Side-chain replacements in a minibinder against an F-box associated domain-containing protein

The target was an F-box associated domain-containing protein from Brassicaceae.

Target sequence: MEPDQFRAFTRLWFGKDSVTRRCKLVWLYNKYLPTSASTSTSSTISICEVLDLEDKKWRFVSTAALDHHYILHSQRPAFANGSFYWLTGDEEGYLTTQTKLIVFDIHMEMFQVTETPPFVTRDTCGDKIGVCNLDGRLCVSELKADCKQEFSWRVKDQLWEKILSVDLNSTST

Starting binder sequence: MFFRKLFEKYLDRIIDFILEYPPDYDYFSIEIERVHYDDDDGEVILRVRLYPEDGSYIEIEFPLDDEEEEE

Modelled complex:
Amino acid sequence: MEPDQFRAFTRLWFGKDSVTRRCKLVWLYNKYLPTSASTSTSSTISICEVLDLEDKKWRFVSTAALDHHYILHSQRPAFANGSFYWLTGDEEGYLTTQTKLIVFDIHMEMFQVTETPPFVTRDTCGDKIGVCNLDGRLCVSELKADCKQEFSWRVKDQLWEKILSVDLNSTST
Amino acid sequence: MFFRKLFEKYLDRIIDFILEYPPDYDYFSIEIERVHYDDDDGEVILRVRLYPEDGSYIEIEFPLDDEEEEE
Repeated sequence: MEPDQFRAFTRLWFGKDSVTRRCKLVWLYNKYLPTSASTSTSSTISICEVLDLEDKKWRFVSTAALDHHYILHSQRPAFANGSFYWLTGDEEGYLTTQTKLIVFDIHMEMFQVTETPPFVTRDTCGDKIGVCNLDGRLCVSELKADCKQEFSWRVKDQLWEKILSVDLNSTST
Repeated sequence: MFFRKLFEKYLDRIIDFILEYPPDYDYFSIEIERVHYDDDDGEVILRVRLYPEDGSYIEIEFPLDDEEEEE
């Protein structure tokens, strides 16, 4: 099986760099390395390419900071304050516990991996966490075990504030 | 990468599509798919969909050459 061959399907993301006003495409995907060495070494690396729409040329961007974290395919990223935010999944892009955030600054073109907000339940599976842009801010949601949907947003760098909690049990009245 | 060569062949048209149809969005997701239709001799197309934040999408399709269908 060719390690770099993949799918009749790919996903990438458009965003505006507000510092330079340039429009960019961000293409973050996995590449499966050759298995000829060993099946236990069929490792996966993340590759990121960025294209300025004005230049129409792809360039590679370092993904070393991702350190074997991978995007979760079942959810779209959020874009807020000049950065993309993806929830993490396994190396195939499927659900896992202890999901984190992959952050890509569209101006600096740098990745980092961060924790979800401190009040998000530890070990929460990615299908119970969501990300979105709410009123210009990164918002993280969590469906709690008691079926309450809690929402938090970033107030400042690394500061989070819980906004609201919605009880989903009482939807039919 | 196979999909990369195909994407670059249609790059100018994809960029034109991006700039014309959601002109005021700050960001959106893009899905690109090679689709096989059963109806016309197994026609293969490149389908590009743009997903703004509201859950809608717009799309454009490009017919592929025979050479591209095998790659």

All structures and changes in binding described here were predicted by computation, and none was measured.

Step 1. E31W and I32S changed the binder's first strand, where Glu31 formed a salt bridge with target Arg11 and Ile32 rested against target Leu12. Predicted binding was weaker, so the starting design remained the incumbent, the best design so far. Trp31 only grazed the target, and Ser32 kept a backbone hydrogen bond to target Thr10 but lost Leu12. Losing the charge pair, the nonpolar contact or both could have been responsible.

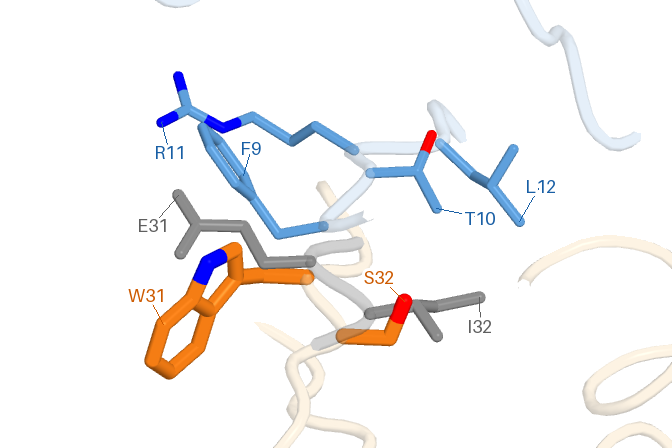
E31W and I32S, with old side chains in gray, new ones in orange, and target Phe9, Thr10, Arg11 and Leu12 in blue. Dashes in these pictures mark polar contacts in a single prediction; the discussion ignores those that don't recur across predictions.

Step 2. R4Y and E33H replaced Arg4, which reached from the first helix to target Trp27 and Glu49, and Glu33, a strand residue lying against target Phe9. The result was a predicted loss, and both were dropped. Tyr4 touched target Phe9 and Trp27 but could not supply arginine's salt bridge to Glu49, while His33 made no lasting contact. Either missing interaction may have mattered.

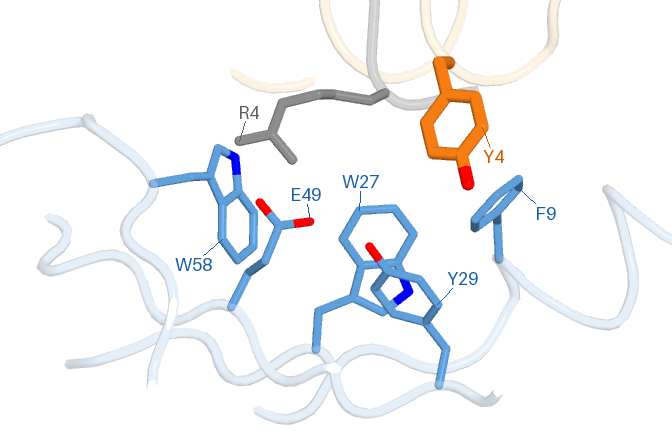
R4Y with target Phe9, Trp27, Tyr29, Glu49 and Trp58.

Step 3. F28H altered a first-strand residue that met target Phe14 through both its ring and its backbone. Predicted binding was essentially unchanged, and Phe28 stayed. His28 preserved the packing and the backbone hydrogen bond, suggesting that a smaller, more polar ring could do the same job.

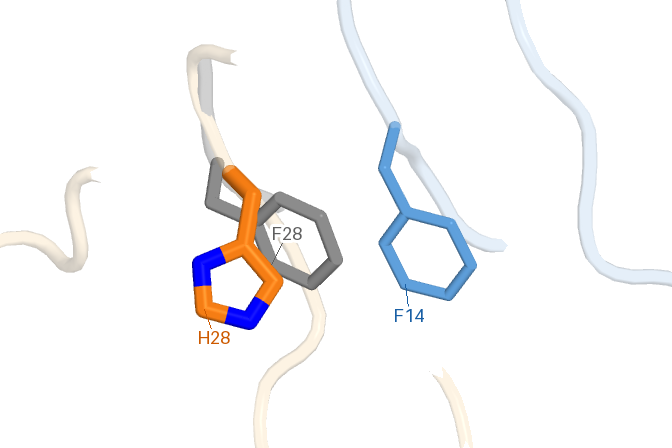
F28H beside target Phe14.

Step 4. V44W put a large aromatic side chain in a binder loop, where Val44 had no persistent contact with the target. It was predicted to improve binding, and this design became the incumbent. Trp44 made no persistent contact either, although binder Val35 now met target Phe6 and binder Ile32 left target Leu12. The effect may have been indirect, but the contacts did not explain it.

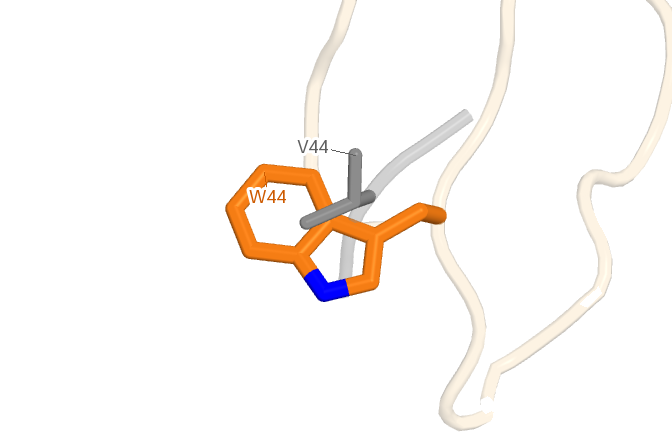
V44W, with no target residue near enough to be drawn.

Step 5. S29E lengthened first-strand Ser29, which in the incumbent only brushed the target around Trp13 and Arg76. There was no clear predicted change, and the replacement was not kept. Glu29 hydrogen-bonded to Trp13 and formed a salt bridge with Arg76, but binder Glu31 lost its own bridge to that arginine. One acid may simply have taken over from another.

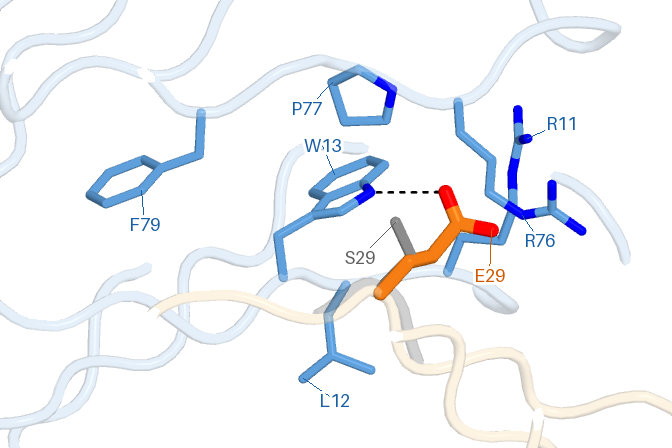
S29E among target residues including Arg11, Trp13 and Arg76.

Step 6. R34V and H36P changed the binder's first strand and the loop after it, where neither old residue held a steady target contact. Predicted binding stayed level, and the incumbent stood. The binder shifted, with Val34 packing against target Ala8 and bonding to its backbone, while Pro36 found no partner. Binder Phe3 gained contacts as binder Leu11 lost others, perhaps an even trade.

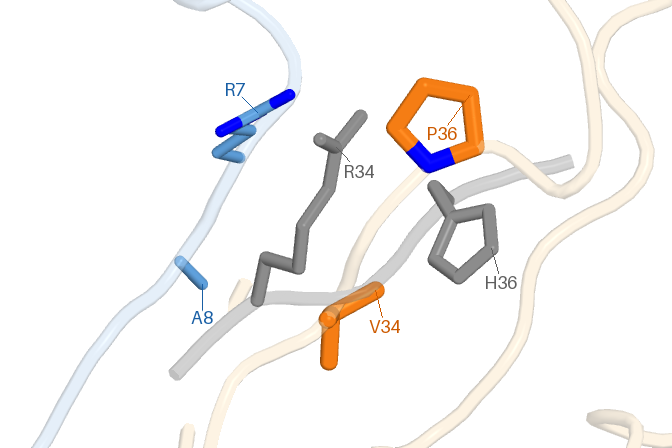
R34V and H36P near target Arg7 and Ala8, with the old binder superimposed on the new pose.

Step 7. S29G removed the side chain of Ser29, which lightly touched the target's Trp13 and Arg76 region. This was predicted to impair binding and was discarded. Gly29 still skimmed the surface, but binder Glu31 lost its bridge to Arg76, and binder Ile32 and Val35 left target Phe6. Glycine's flexibility may have loosened a strand that serine and glutamate both supported.

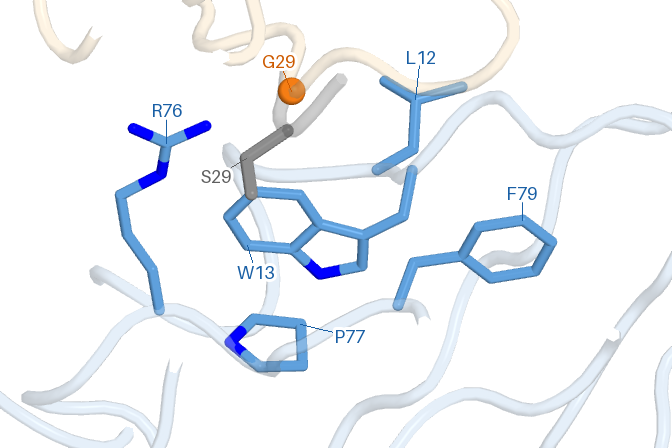
S29G with target Leu12, Trp13, Arg76, Pro77 and Phe79.

Step 8. S29E returned alongside D66P. Ser29 had only glancing contacts, and Asp66, in a loop near the binder's end, had no stable ones. The pair brought neither a predicted gain nor a loss and was set aside. Glu29 bridged target Arg11 and Arg76 and hydrogen-bonded to target Trp13, while Pro66 stayed unengaged. Binder Glu31 again gave up Arg76, possibly offsetting the new interactions.

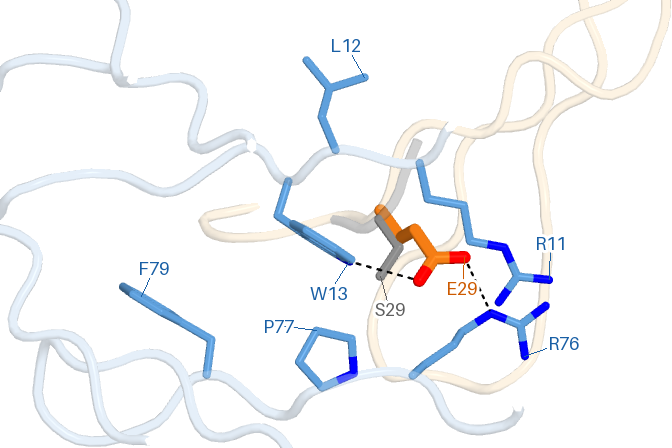
S29E with nearby target residues, including Arg11, Trp13 and Arg76.

Step 9. Y27L and E31K both fell in the first strand. Tyr27 had lain against target Gly15, Phe79 and Ile106, and Glu31 had paired with target Arg76. A large predicted loss followed, leaving the incumbent in place. Leu27 still packed against target Phe79 and reached Phe84, but Lys31 merely grazed target Thr10. A positive charge near target Arg11 and Arg76 was plausibly unfavorable, though removing the tyrosine ring could also have contributed.

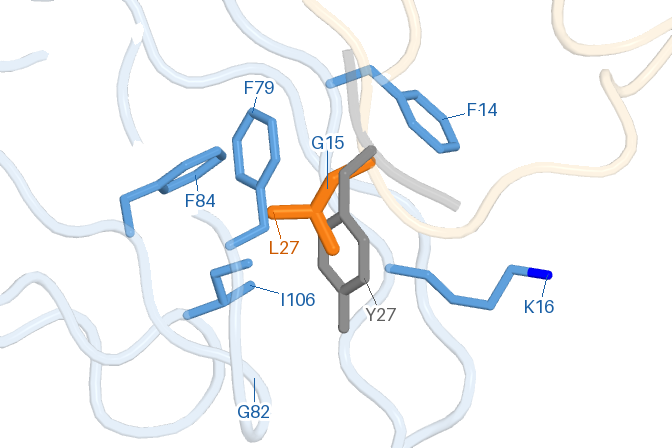
Y27L among target residues including Gly15, Phe79, Phe84 and Ile106.

Step 10. R4A shortened the helix residue that lay on target Trp27 and bridged to Glu49, while V35F enlarged a strand residue touching target Phe6. Predicted binding weakened, and neither was retained. Ala4 no longer engaged the target, whereas Phe35 still met Phe6. As in step 2, losing the Arg4 salt bridge was a likely cause, but Arg4 was never replaced alone.

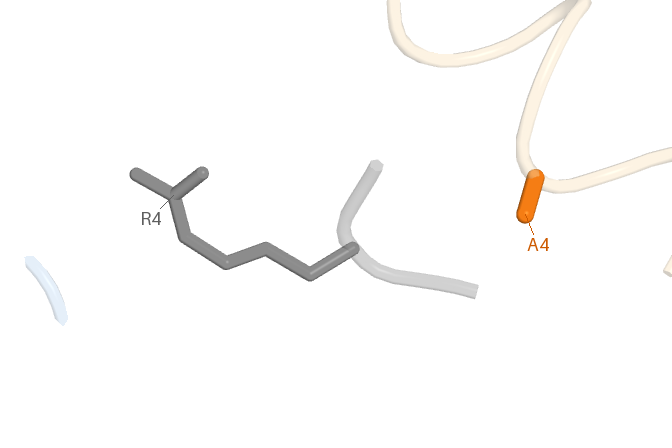
R4A, with the old binder overlaid on the new pose and no target residue close enough to show.

Step 11. P22V and S29E replaced Pro22, a first-helix residue without a lasting target contact, and the lightly engaged Ser29. Together they gave a predicted gain and joined Trp44 in a new incumbent. The binder shifted, with Val22 packing against target Phe14 and making a backbone hydrogen bond to target Lys16. Glu29 engaged target Arg11, Trp13 and Arg76. Since S29E alone had been neutral, Val22 probably made the difference, perhaps in cooperation with Glu29. Unlike proline, valine has a backbone NH and leaves the chain freer to adjust.

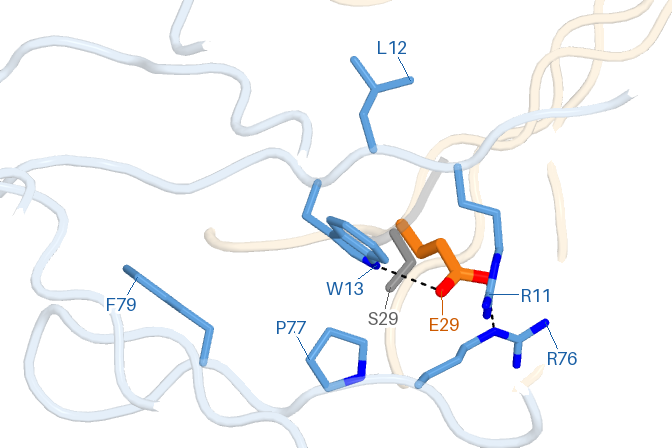
S29E facing target Arg11, Leu12, Trp13, Arg76, Pro77 and Phe79.

Step 12. I15L changed the branching of a helix side chain nestled against target Leu51, Leu53 and Lys56. Predicted binding hardly moved, so Ile15 remained. Leu15 kept Leu51 and Lys56 but not Leu53, and binder Asp12 lost its salt bridge to Lys56. A similarly sized nonpolar residue apparently covered this patch well enough.

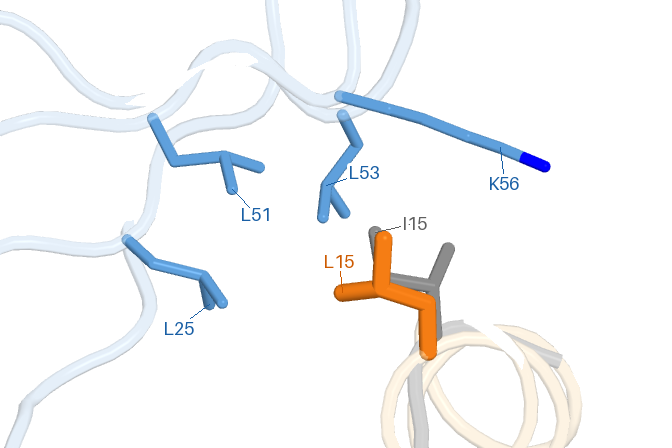
I15L with target Leu25, Leu51, Leu53 and Lys56.

Step 13. D12N and E71Y neutralized Asp12, the helix partner of target Lys56, and Glu71, the binder's last residue, which had no regular partner. The prediction was much the same, and neither was adopted. Asn12 only brushed Lys56, and Tyr71 scarcely reached target Arg7. The salt bridge seemed to contribute little, as often happens when water competes for the charges.

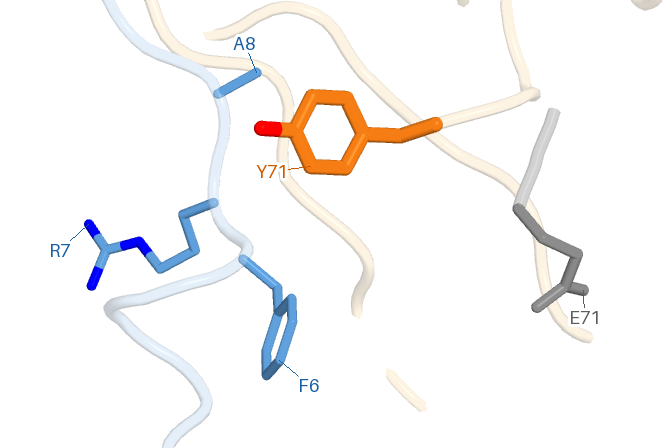
E71Y near target Phe6, Arg7 and Ala8, with the old binder aligned to the new pose.

Step 14. F7V shrank a helix residue that lay against target Leu12, Trp27 and Trp58. Predicted binding was comparable, and Phe7 was kept. Val7 retained only Trp27, while binder Glu8 gained a hydrogen bond to Trp58 that may have compensated for the reduced packing.

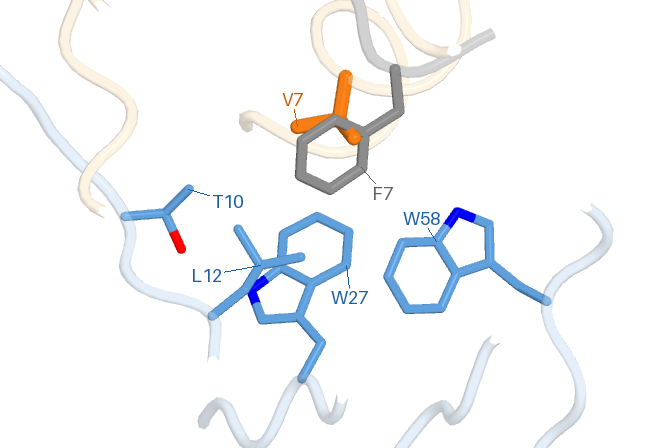
F7V with target Thr10, Leu12, Trp27 and Trp58.

Step 15. E53D and E71V changed two binder loop residues: Glu53 had faint contact with target Phe79 and Asn133, and Glu71 had none that lasted. No appreciable change in binding was predicted, and the incumbent held. Asp53 just reached Asn133 and Val71 stayed free, so both positions were probably too peripheral to matter much.

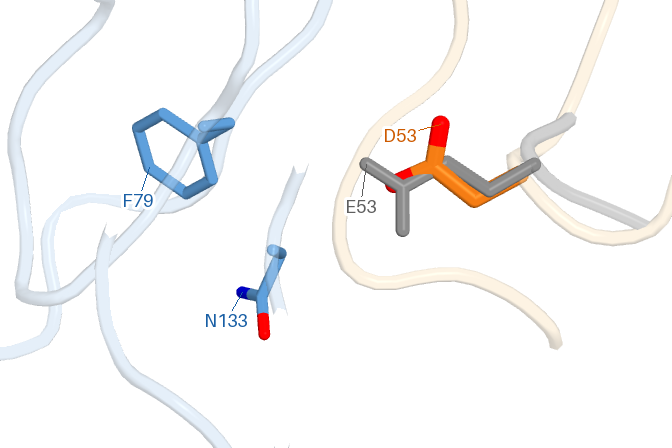
E53D near target Phe79 and Asn133.

The best design overall came from step 11. It carried P22V, S29E and V44W, and its predicted binding was stronger than that of the start, with a confidently modelled interface.

Final binder sequence: MFFRKLFEKYLDRIIDFILEYVPDYDYFEIEIERVHYDDDDGEWILRVRLYPEDGSYIEIEFPLDDEEEEE

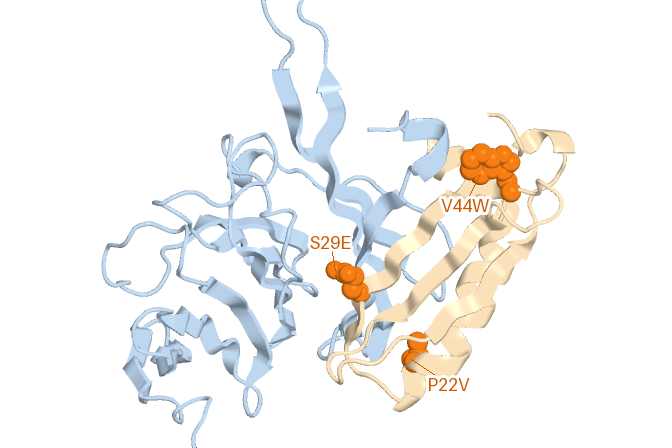
The final complex, with the target in pale blue, the binder in pale orange, and the side chains changed by P22V, S29E and V44W as orange spheres.

The predictions favored a binder whose first strand paired, through the backbones of residues 28, 30, 32 and 34, with target Phe14, Leu12, Thr10 and Ala8. That strand offered Tyr27 to target Trp13, Phe79 and Phe84, a ring at 28 to Phe14, isoleucines at 30 and 32 to Leu12, and acids at 29 and 31 to the region around target Arg11 and Arg76.

On the binder's helix, they favored arginine at 4 for target Glu49 and nonpolar side chains at 7, 11, 15 and 18, with some latitude at 7 and 15. Valine at 22 was favored alongside Glu29, as was tryptophan at loop position 44, which rested on target Phe6 in the final model. The charge at binder position 12 and the identity of the last residue mattered little. The predictions argued against glycine at 29 and, with less certainty because the replacements came in pairs, against removing Arg4, trading Tyr27 for leucine, placing lysine or tryptophan at 31, or making position 32 small and polar.